# Reshaping a nanobody against a glycerophosphodiester phosphodiesterase

The target was a glycerophosphodiester phosphodiesterase from Gammaproteobacteria: MKTYLKYDGLEVLAHRGGAEEAAENTLESFEYSISLGCKFIETDVQVSSDGIPYIFHDDDLKRICGISKKFDSLSSQDIDKISIFDGHKIPRLNDVLEVFPDTKFQIDFKTDEVVQPALDVISRSKASERVCIASFNSKRLQGVRESHPNLCISMGPNEVYKTLAASFNLYKKNISGDCLQIPMSYYGIRVVTQRFVNFLKSKGLKVMVWTINDVKTFKFLIDLNVDGIITDKPKLLFETLKKSKDTF

The starting nanobody, numbered sequentially along its chain, was: QVQLQESGGGLVAAGGSLRLSCAASGNISGIFFRGWYRQAPGKERELVASILRRGNTNYADSVKGRFTISRDNAKNTVYLAMASLKPEDTAVYYCAAADINGVTSILTGNGGNAYWGQGTQVTVSS

Computed backbone of the complex, before any changes:
């Protein structure tokens, strides 16, 4: 089991640093979530035109910055001048890994172009044991598994589908990936069930569920004994966990 | 403008203790990061300990369990308590501060919204 996954119980993962409770994907939101007790932050990386990886979700700057340009069309010098969320900057991946050296990060690689620059920063910051690489592109993840077999790398959509089929004895081949990071449902079909969670546990596979922001679903997932909940509302989830312990 | 003043450096025997202080003056209301760096002869400057605005602390592996960073917000002062000192802890120790927009600058050693003290020598004799 990869070091990133060596923990017991359910962990709270702050989606983009807890985006409904603090400014999305900022040093402020990461500090906020960590101060609540989060050991894990979920975040995203994009790359500048000059090859610097930044903490940023969207392919363009419209939603966050009001700028109708692609992220990768700007140099690091230009990006560093941008103010977001009334006085914050877009963080560099290197800065996040250095400022929060004991925090574990799930990092979504948003493009093929960010892969090598982000991996270089992870290596240079000696962060390889506290990051988990995610992507919606299974081919991208397979490339990273081949070049960096010791990194924690989650399953892409193809591997999740094969794992679901395996849980019904409909797939028998070996499946790549260190853990699952999945939604409640795919195409209206519930995939996070007690049967599937029990199957994953029998295979030694951890599962984190994203993106959950309501108390009813928090309680459901806590009762299923999932290994993590990825939420925009880490404070609400910690409060829910505390009440669950007190009720028992 | 933020000014940082270190104190507390000196000569100490191996196994001994020392406490560094870093008083901050000026417009400190926006400071996000306070920390201690050290630079031994012939080596690169390294982060030793840091404390963030909300109180989260971090330490280099080489000093965990021996060094403690703390602060007194009323005096605008950050401390580094050093115990069980070893000869390899010998270095010039620098205090540093940055607002949230100066984090890249403090990590690269540049100016701007990042501030550095002049440094204080710590020498640990065997």
């Amino acid at each position: 089991m990869k070091t990133y996954l060596k923990y017991d119980g359910l962990e709270v993962l702050a989606h983009r640093g807890g985006a409904e409770e603090a400014a999305e994907n900022t040093l402020e939101s990461f500090e906020y979530s960590i101060s609540l007790g989060c050991k894990f932050i979920e975040t995203d990386v994009q790359v500048s035109s000059d090859g610097i990886p930044y903490i940023f979700h969207d392919d363009d700057l419209k939603r966050i910055c009001g700028i109708s340009k692609k992220f990768d069309s700007l140099s690091s010098q230009d990006i560093d001048k941008i103010s977001i969320f009334d006085g914050h900057k877009i963080p560099r991946l290197n800065d996040v890994l250095e400022v929060f050296p004991d925090t574990k990060f799930q990092i979504d690689f948003k493009t093929d172009e960010v892969v090598q620059p982000a991996l270089d920063v992870i290596s240079r910051s000696k962060a390889s044991e506290r990051v988990c690489i995610a992507s919606f592109n299974s081919k991208r993840l397979q490339g990273v598994r081949e070049s960096h077999p010791n990194l924690c790398i989650s399953m892409g959509p193809n591997e999740v589908y094969k794992t679901l089929a395996a849980s019904f004895n409909l797939y028998k081949k070996n499946i790549s990936g260190d853990c699952l990071q999945i939604p409640m449902s795919y195409y209206g079909i519930r995939v996070v069930t007690q049967r599937f969670v029990n199957f994953l546990k029998s295979k030694g596979l951890k599962v984190m569920v994203w993106t959950i922001n309501d108390v009813k679903t928090f309680k459901f997932l806590i009762d299923l004994n999932v290994d993590g909940i990825i939420t925009d509302k880490p404070k609400l989830l910690f409060e829910t966990l505390k009440k669950s312990k007190d009720t028992f | 403008q933020v000014q940082l003043q270190e104190s507390g450096g000196g000569l100490v025997a191996a196994g001994g203790s020392l406490r560094l202080s870093c008083a901050a003056s000026g417009n400190i209301s926006g400071i996000f990061f306070r920390g201690w760096y050290r630079q031994a002869p012939g080596k690169e400057r390294e982060l030793v300990a840091s404390i963030l605005r909300r109180g989260n602390t971090n330490y280099a592996d080489s000093v965990k369990g021996r060094f403690t960073i703390s602060r007194d917000n009323a005096k605008n002062t950050v401390y580094l308590a050093m115990a069980s000192l070893k000869p390899e802890d010998t270095a010039v120790y620098y205090c540093a501060a940055a607002d949230i927009n100066g984090v890249t600058s403090i990590l690269t050693g540049n100016g701007g919204n990042a501030y550095w003290g002049q440094g204080t020598q710590v020498t640990v004799s065997s």

Every structure and outcome here was computed, and none was measured.

## F32M

We began with F32M in the nanobody's CDR1, which ranked lower than the starting design, our initial reference. Phenylalanine had rested against target E31, and methionine touched both E31 and L27. Elsewhere, binder T104 gained packing on target D95, but binder R54 lost its salt bridge to target E31, and packing by CDR3 thinned overall. The flexible chain may have supported its neighbours less well than the ring.

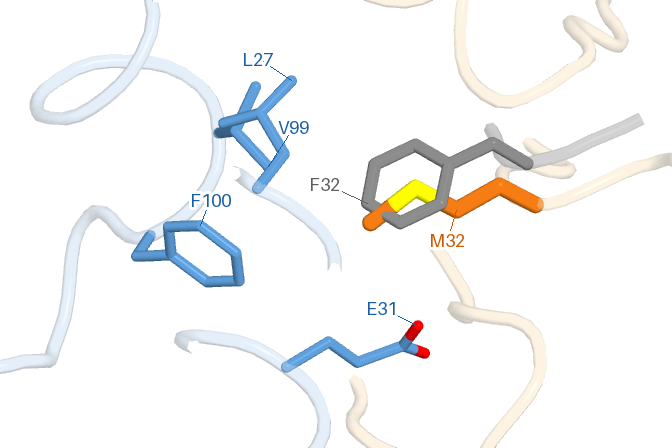
F32M beside target L27, E31, V99 and F100, with the old side chain gray, the new one orange and target residues blue. Dashes in these pictures mark polar contacts in a single prediction; only those that persist from model to model count as bonds in the text.

## N101P

N101P, in CDR3, underperformed in silico. Asparagine had hydrogen-bonded to the backbone of target G87 and leaned on K89. Proline, which cannot donate a hydrogen bond, lay against target L27 and V99 in a shifted pose. Binder G55 and N56 gained backbone hydrogen bonds to target E31, while binder R53 and R54 lost their salt bridges to it.

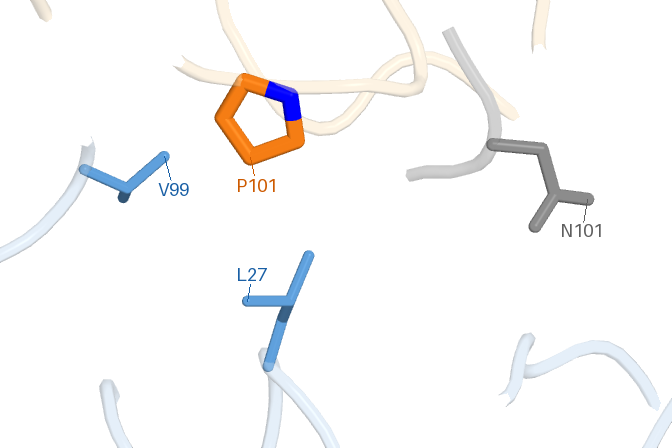
N101P with target L27 and V99, the old binder laid onto the new pose.

## N56V and L107Y

This step paired N56V in CDR2 with L107Y in CDR3, and predicted affinity was higher. Asparagine had only grazed target E31, I34 and S35, whereas valine settled against all three, plausibly suiting the greasy I34. Tyrosine touched target E98 and V99, where leucine had touched D95 and E98. The gain came even though binder R53 and R54 lost their salt bridges to target E31. We could not credit either mutation alone, and both entered the reference.

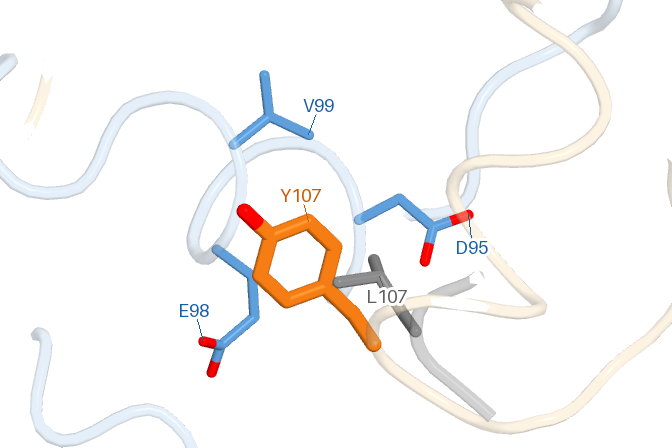
L107Y with target D95, E98 and V99.

## V103I

Next came V103I in CDR3, which ranked better and joined the reference. Valine had contacted target L27, D95 and V99. Isoleucine kept only the first two, and binder F32 drew away from target E31. The extra carbon may have fitted more snugly against target L27, but the contacts alone did not explain the gain.

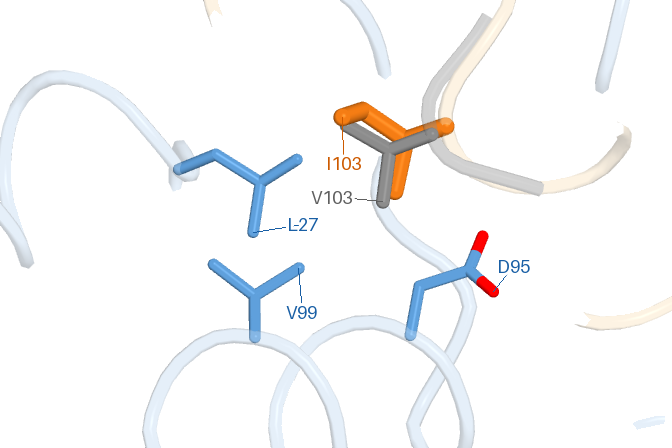
V103I with target L27, D95 and V99.

## N58K

In CDR2, N58K was predicted to be deleterious. Both side chains lay against target P101, but asparagine's hydrogen bond to the backbone of target V99 gave way to one from lysine to the backbone of E98. The short amide probably suited that spacing better.

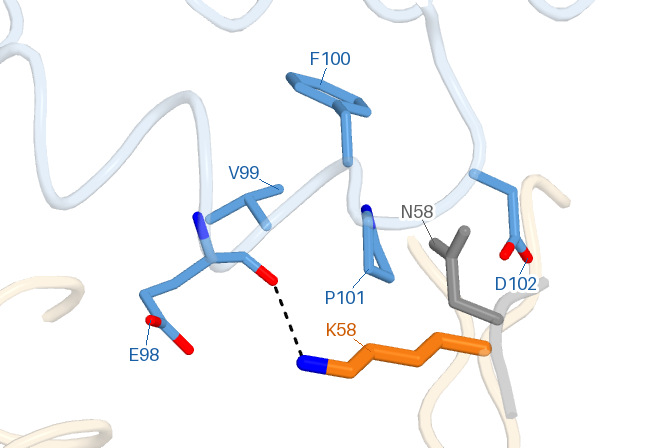
N58K with target E98, V99, F100, P101 and D102.

## R53L

R53L, also in CDR2, ranked level with the reference, so arginine stayed. By now this position held target E31 only through a backbone hydrogen bond, which leucine preserved. The positive charge appeared dispensable.

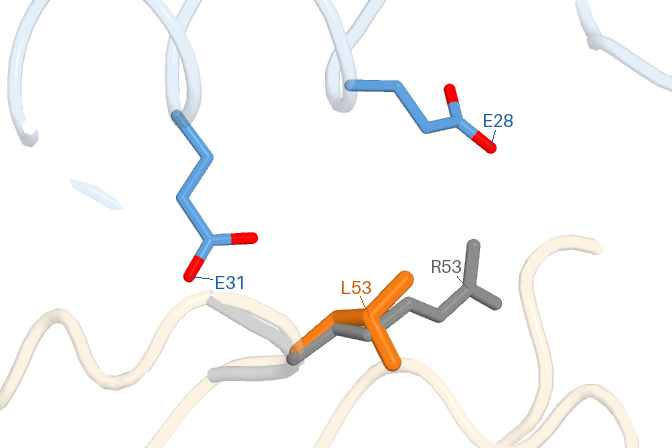
R53L with target E28 and E31.

## T104Y

With T104Y in CDR3, predicted affinity was lower. Threonine had rested on target R92 and hydrogen-bonded to D95, while tyrosine merely lay against D95. Next door, binder I103 traded target L27 for V99. The ring was probably too long to place its hydroxyl where threonine's had been.

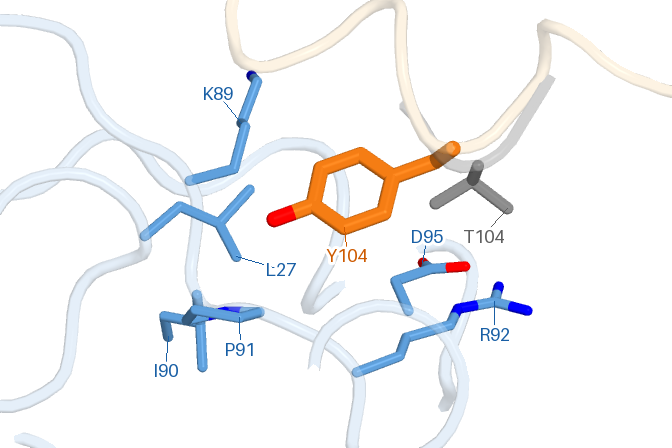
T104Y with target L27, K89, I90, P91, R92 and D95.

## F32L

Back in CDR1, F32L ranked far lower. In this reference, phenylalanine sat against L27 and E28 on a target helix, and leucine made no lasting contact. Since methionine had also underperformed despite reaching the target, the ring's shape seemed to matter beyond its hydrophobicity.

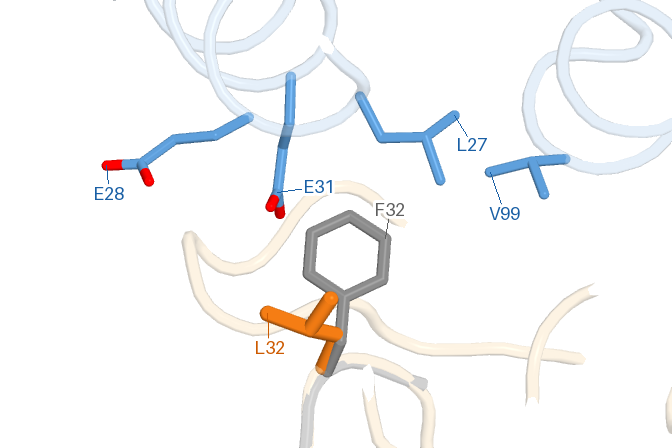
F32L with target L27, E28, E31 and V99.

## R54K

The CDR2 mutation R54K was predicted to be neutral and was not kept. Lysine retained the backbone hydrogen bond to target E31 and the packing on E31 and Y32. It let go of target S35, while binder F32 regained target E31. Either long, basic side chain apparently served.

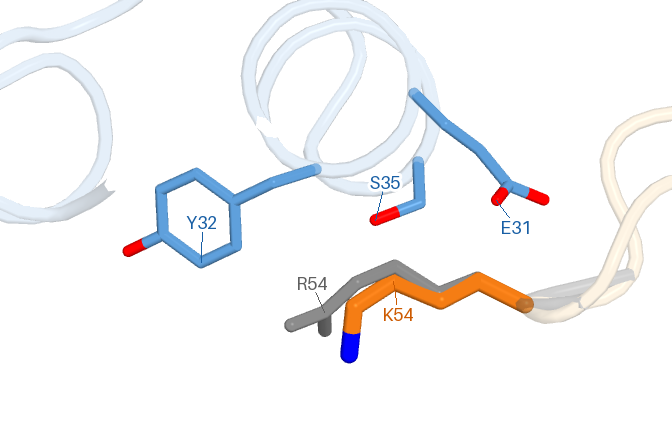
R54K with target E31, Y32 and S35.

## L52R

L52R, in CDR2, underperformed by a wide margin in silico. Leucine had nestled against target E31, V99 and F100, but with arginine the complex could not be modelled reliably. A charged group was probably unwelcome against the two hydrophobic residues, even with a glutamate nearby.

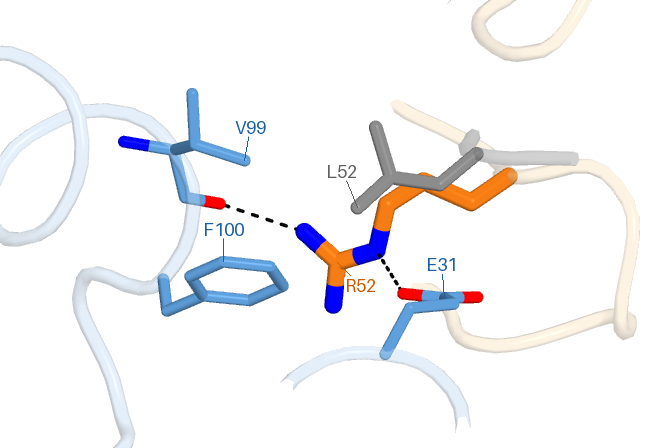
L52R with target E31, V99 and F100.

## R53N

For R53N, the ranking was essentially unchanged, and we kept the reference. Asparagine made the same backbone hydrogen bond to target E31 as arginine and leucine. Basic, greasy and polar side chains all fared alike, suggesting that the main chain did the work.

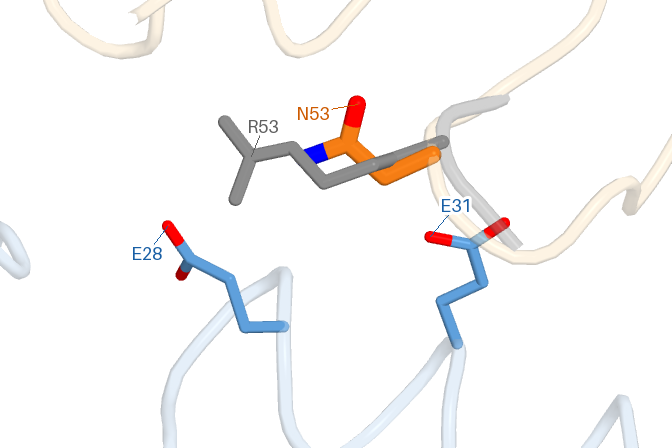
R53N with target E28 and E31.

## N101E and T104Y

Together, the CDR3 mutations N101E and T104Y ranked worse than the reference. Glutamate kept asparagine's contact with target K89 and added a salt bridge to it. Tyrosine spread over target D80, R92 and D95, but again lacked threonine's hydrogen bond to D95. T104Y had underperformed alone, so it was the likelier cause, and the glutamate's own effect remained unknown.

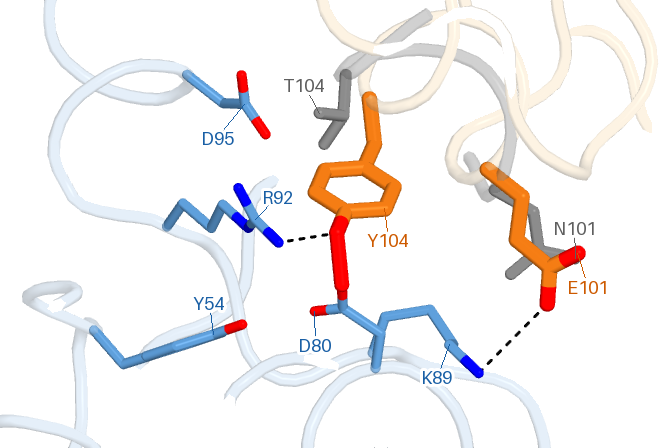
N101E and T104Y with target Y54, D80, K89, R92 and D95.

## N58D

N58D was predicted to be strongly deleterious. Aspartate still touched target P101, but it could not donate asparagine's hydrogen bond to the backbone of V99, and it brought a negative charge close to target D102. Lysine had lost the same bond, so repulsion may explain why aspartate cost more.

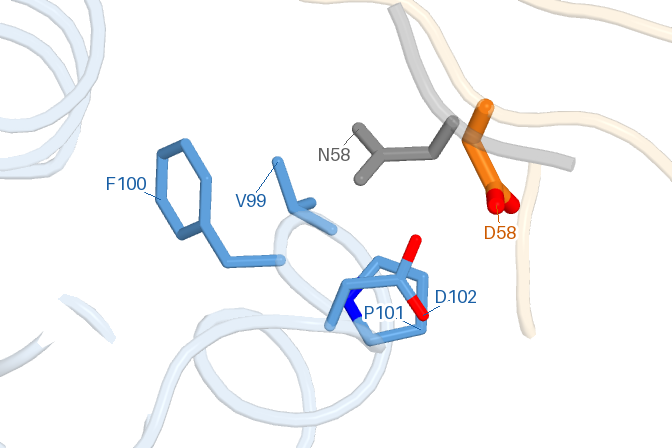
N58D with target V99, F100, P101 and D102.

## I100L

I100L, in CDR3, outperformed the reference in silico and was carried forward. Isoleucine had touched target L27, E28 and K89, whereas leucine touched only L27. Fewer contacts were no obvious explanation, though moving the branch away from the backbone may have eased the loop's fit.

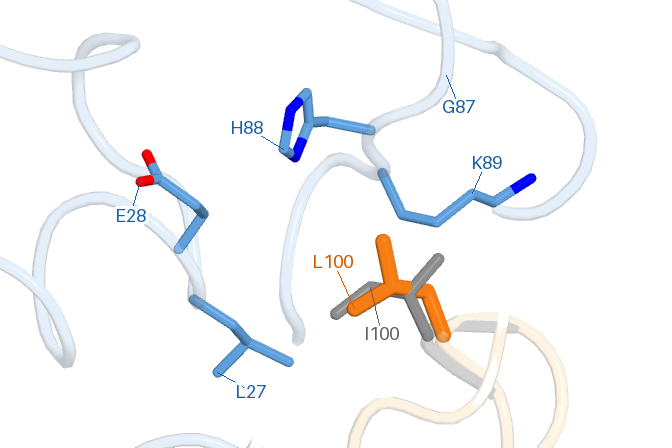
I100L with target L27, E28, G87, H88 and K89.

## L52R with L100 in place

On the updated reference, L52R ranked far worse. Once more, leucine's fit against target E31, V99 and F100 gave way to a complex with no dependable placement, reinforcing the inference that this spot needed a nonpolar side chain.

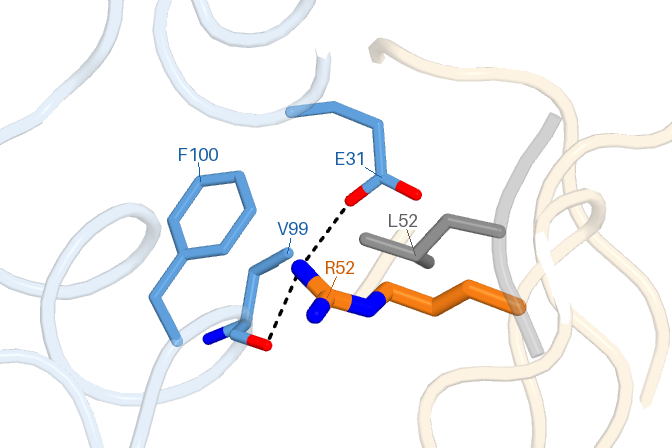
L52R with target E31, V99 and F100.

## Y107P

Y107P left predicted affinity about the same and was not adopted. Tyrosine had lain on target E98 and V99, while proline had no persistent partner. Binder F32 picked up target E31, binder I103 picked up target V99, and binder D61 approached the like-charged target D102. Either tyrosine contributed little or these shifts balanced its loss.

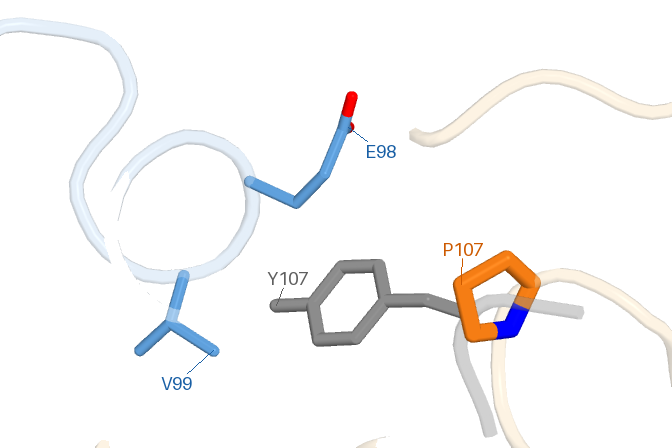
Y107P with target E98 and V99.

## The resulting design

The best design overall carried N56V, I100L, V103I and L107Y. It ranked far higher than the start, with a confidently predicted interface.

Its sequence was: QVQLQESGGGLVAAGGSLRLSCAASGNISGIFFRGWYRQAPGKERELVASILRRGVTNYADSVKGRFTISRDNAKNTVYLAMASLKPEDTAVYYCAAADLNGITSIYTGNGGNAYWGQGTQVTVSS

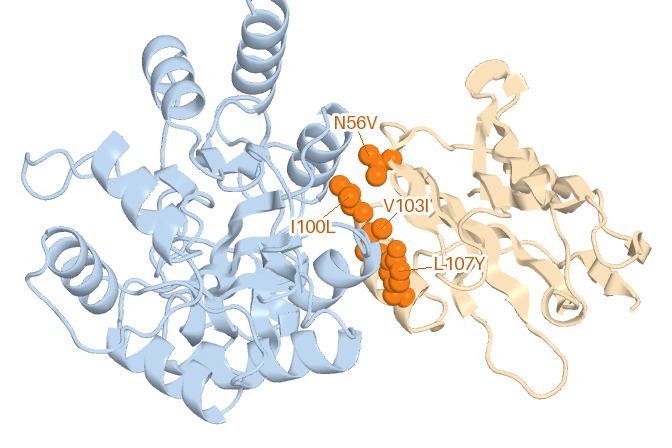
The whole final complex, with the target pale blue, the binder pale orange and side chains that differ from the start as orange spheres.

## What this target wants from a binder

The predictions favored hydrophobic cover for the target's helices. Binder F32, L100 and I103 gathered around target L27, with the aromatic ring preferred at 32. Binder L52 met target V99 and F100, and binder V56 met target I34, although valine was never tested alone.

They also favored precise hydrogen bonds: binder N58 to the backbone of target V99, and binder T104 to target D95. Binder residues 53 to 56 held target E31 through backbone hydrogen bonds, and framework K64 kept its salt bridge to target D102. Binder positions 53 and 107 tolerated very different side chains, and 54 accepted lysine.

The mutations to avoid in the binder, by these predictions, were arginine at 52, either charge at 58, methionine or leucine at 32, proline at 101 and tyrosine at 104. Throughout, a well-fitted side chain seemed to count for more than additional contacts.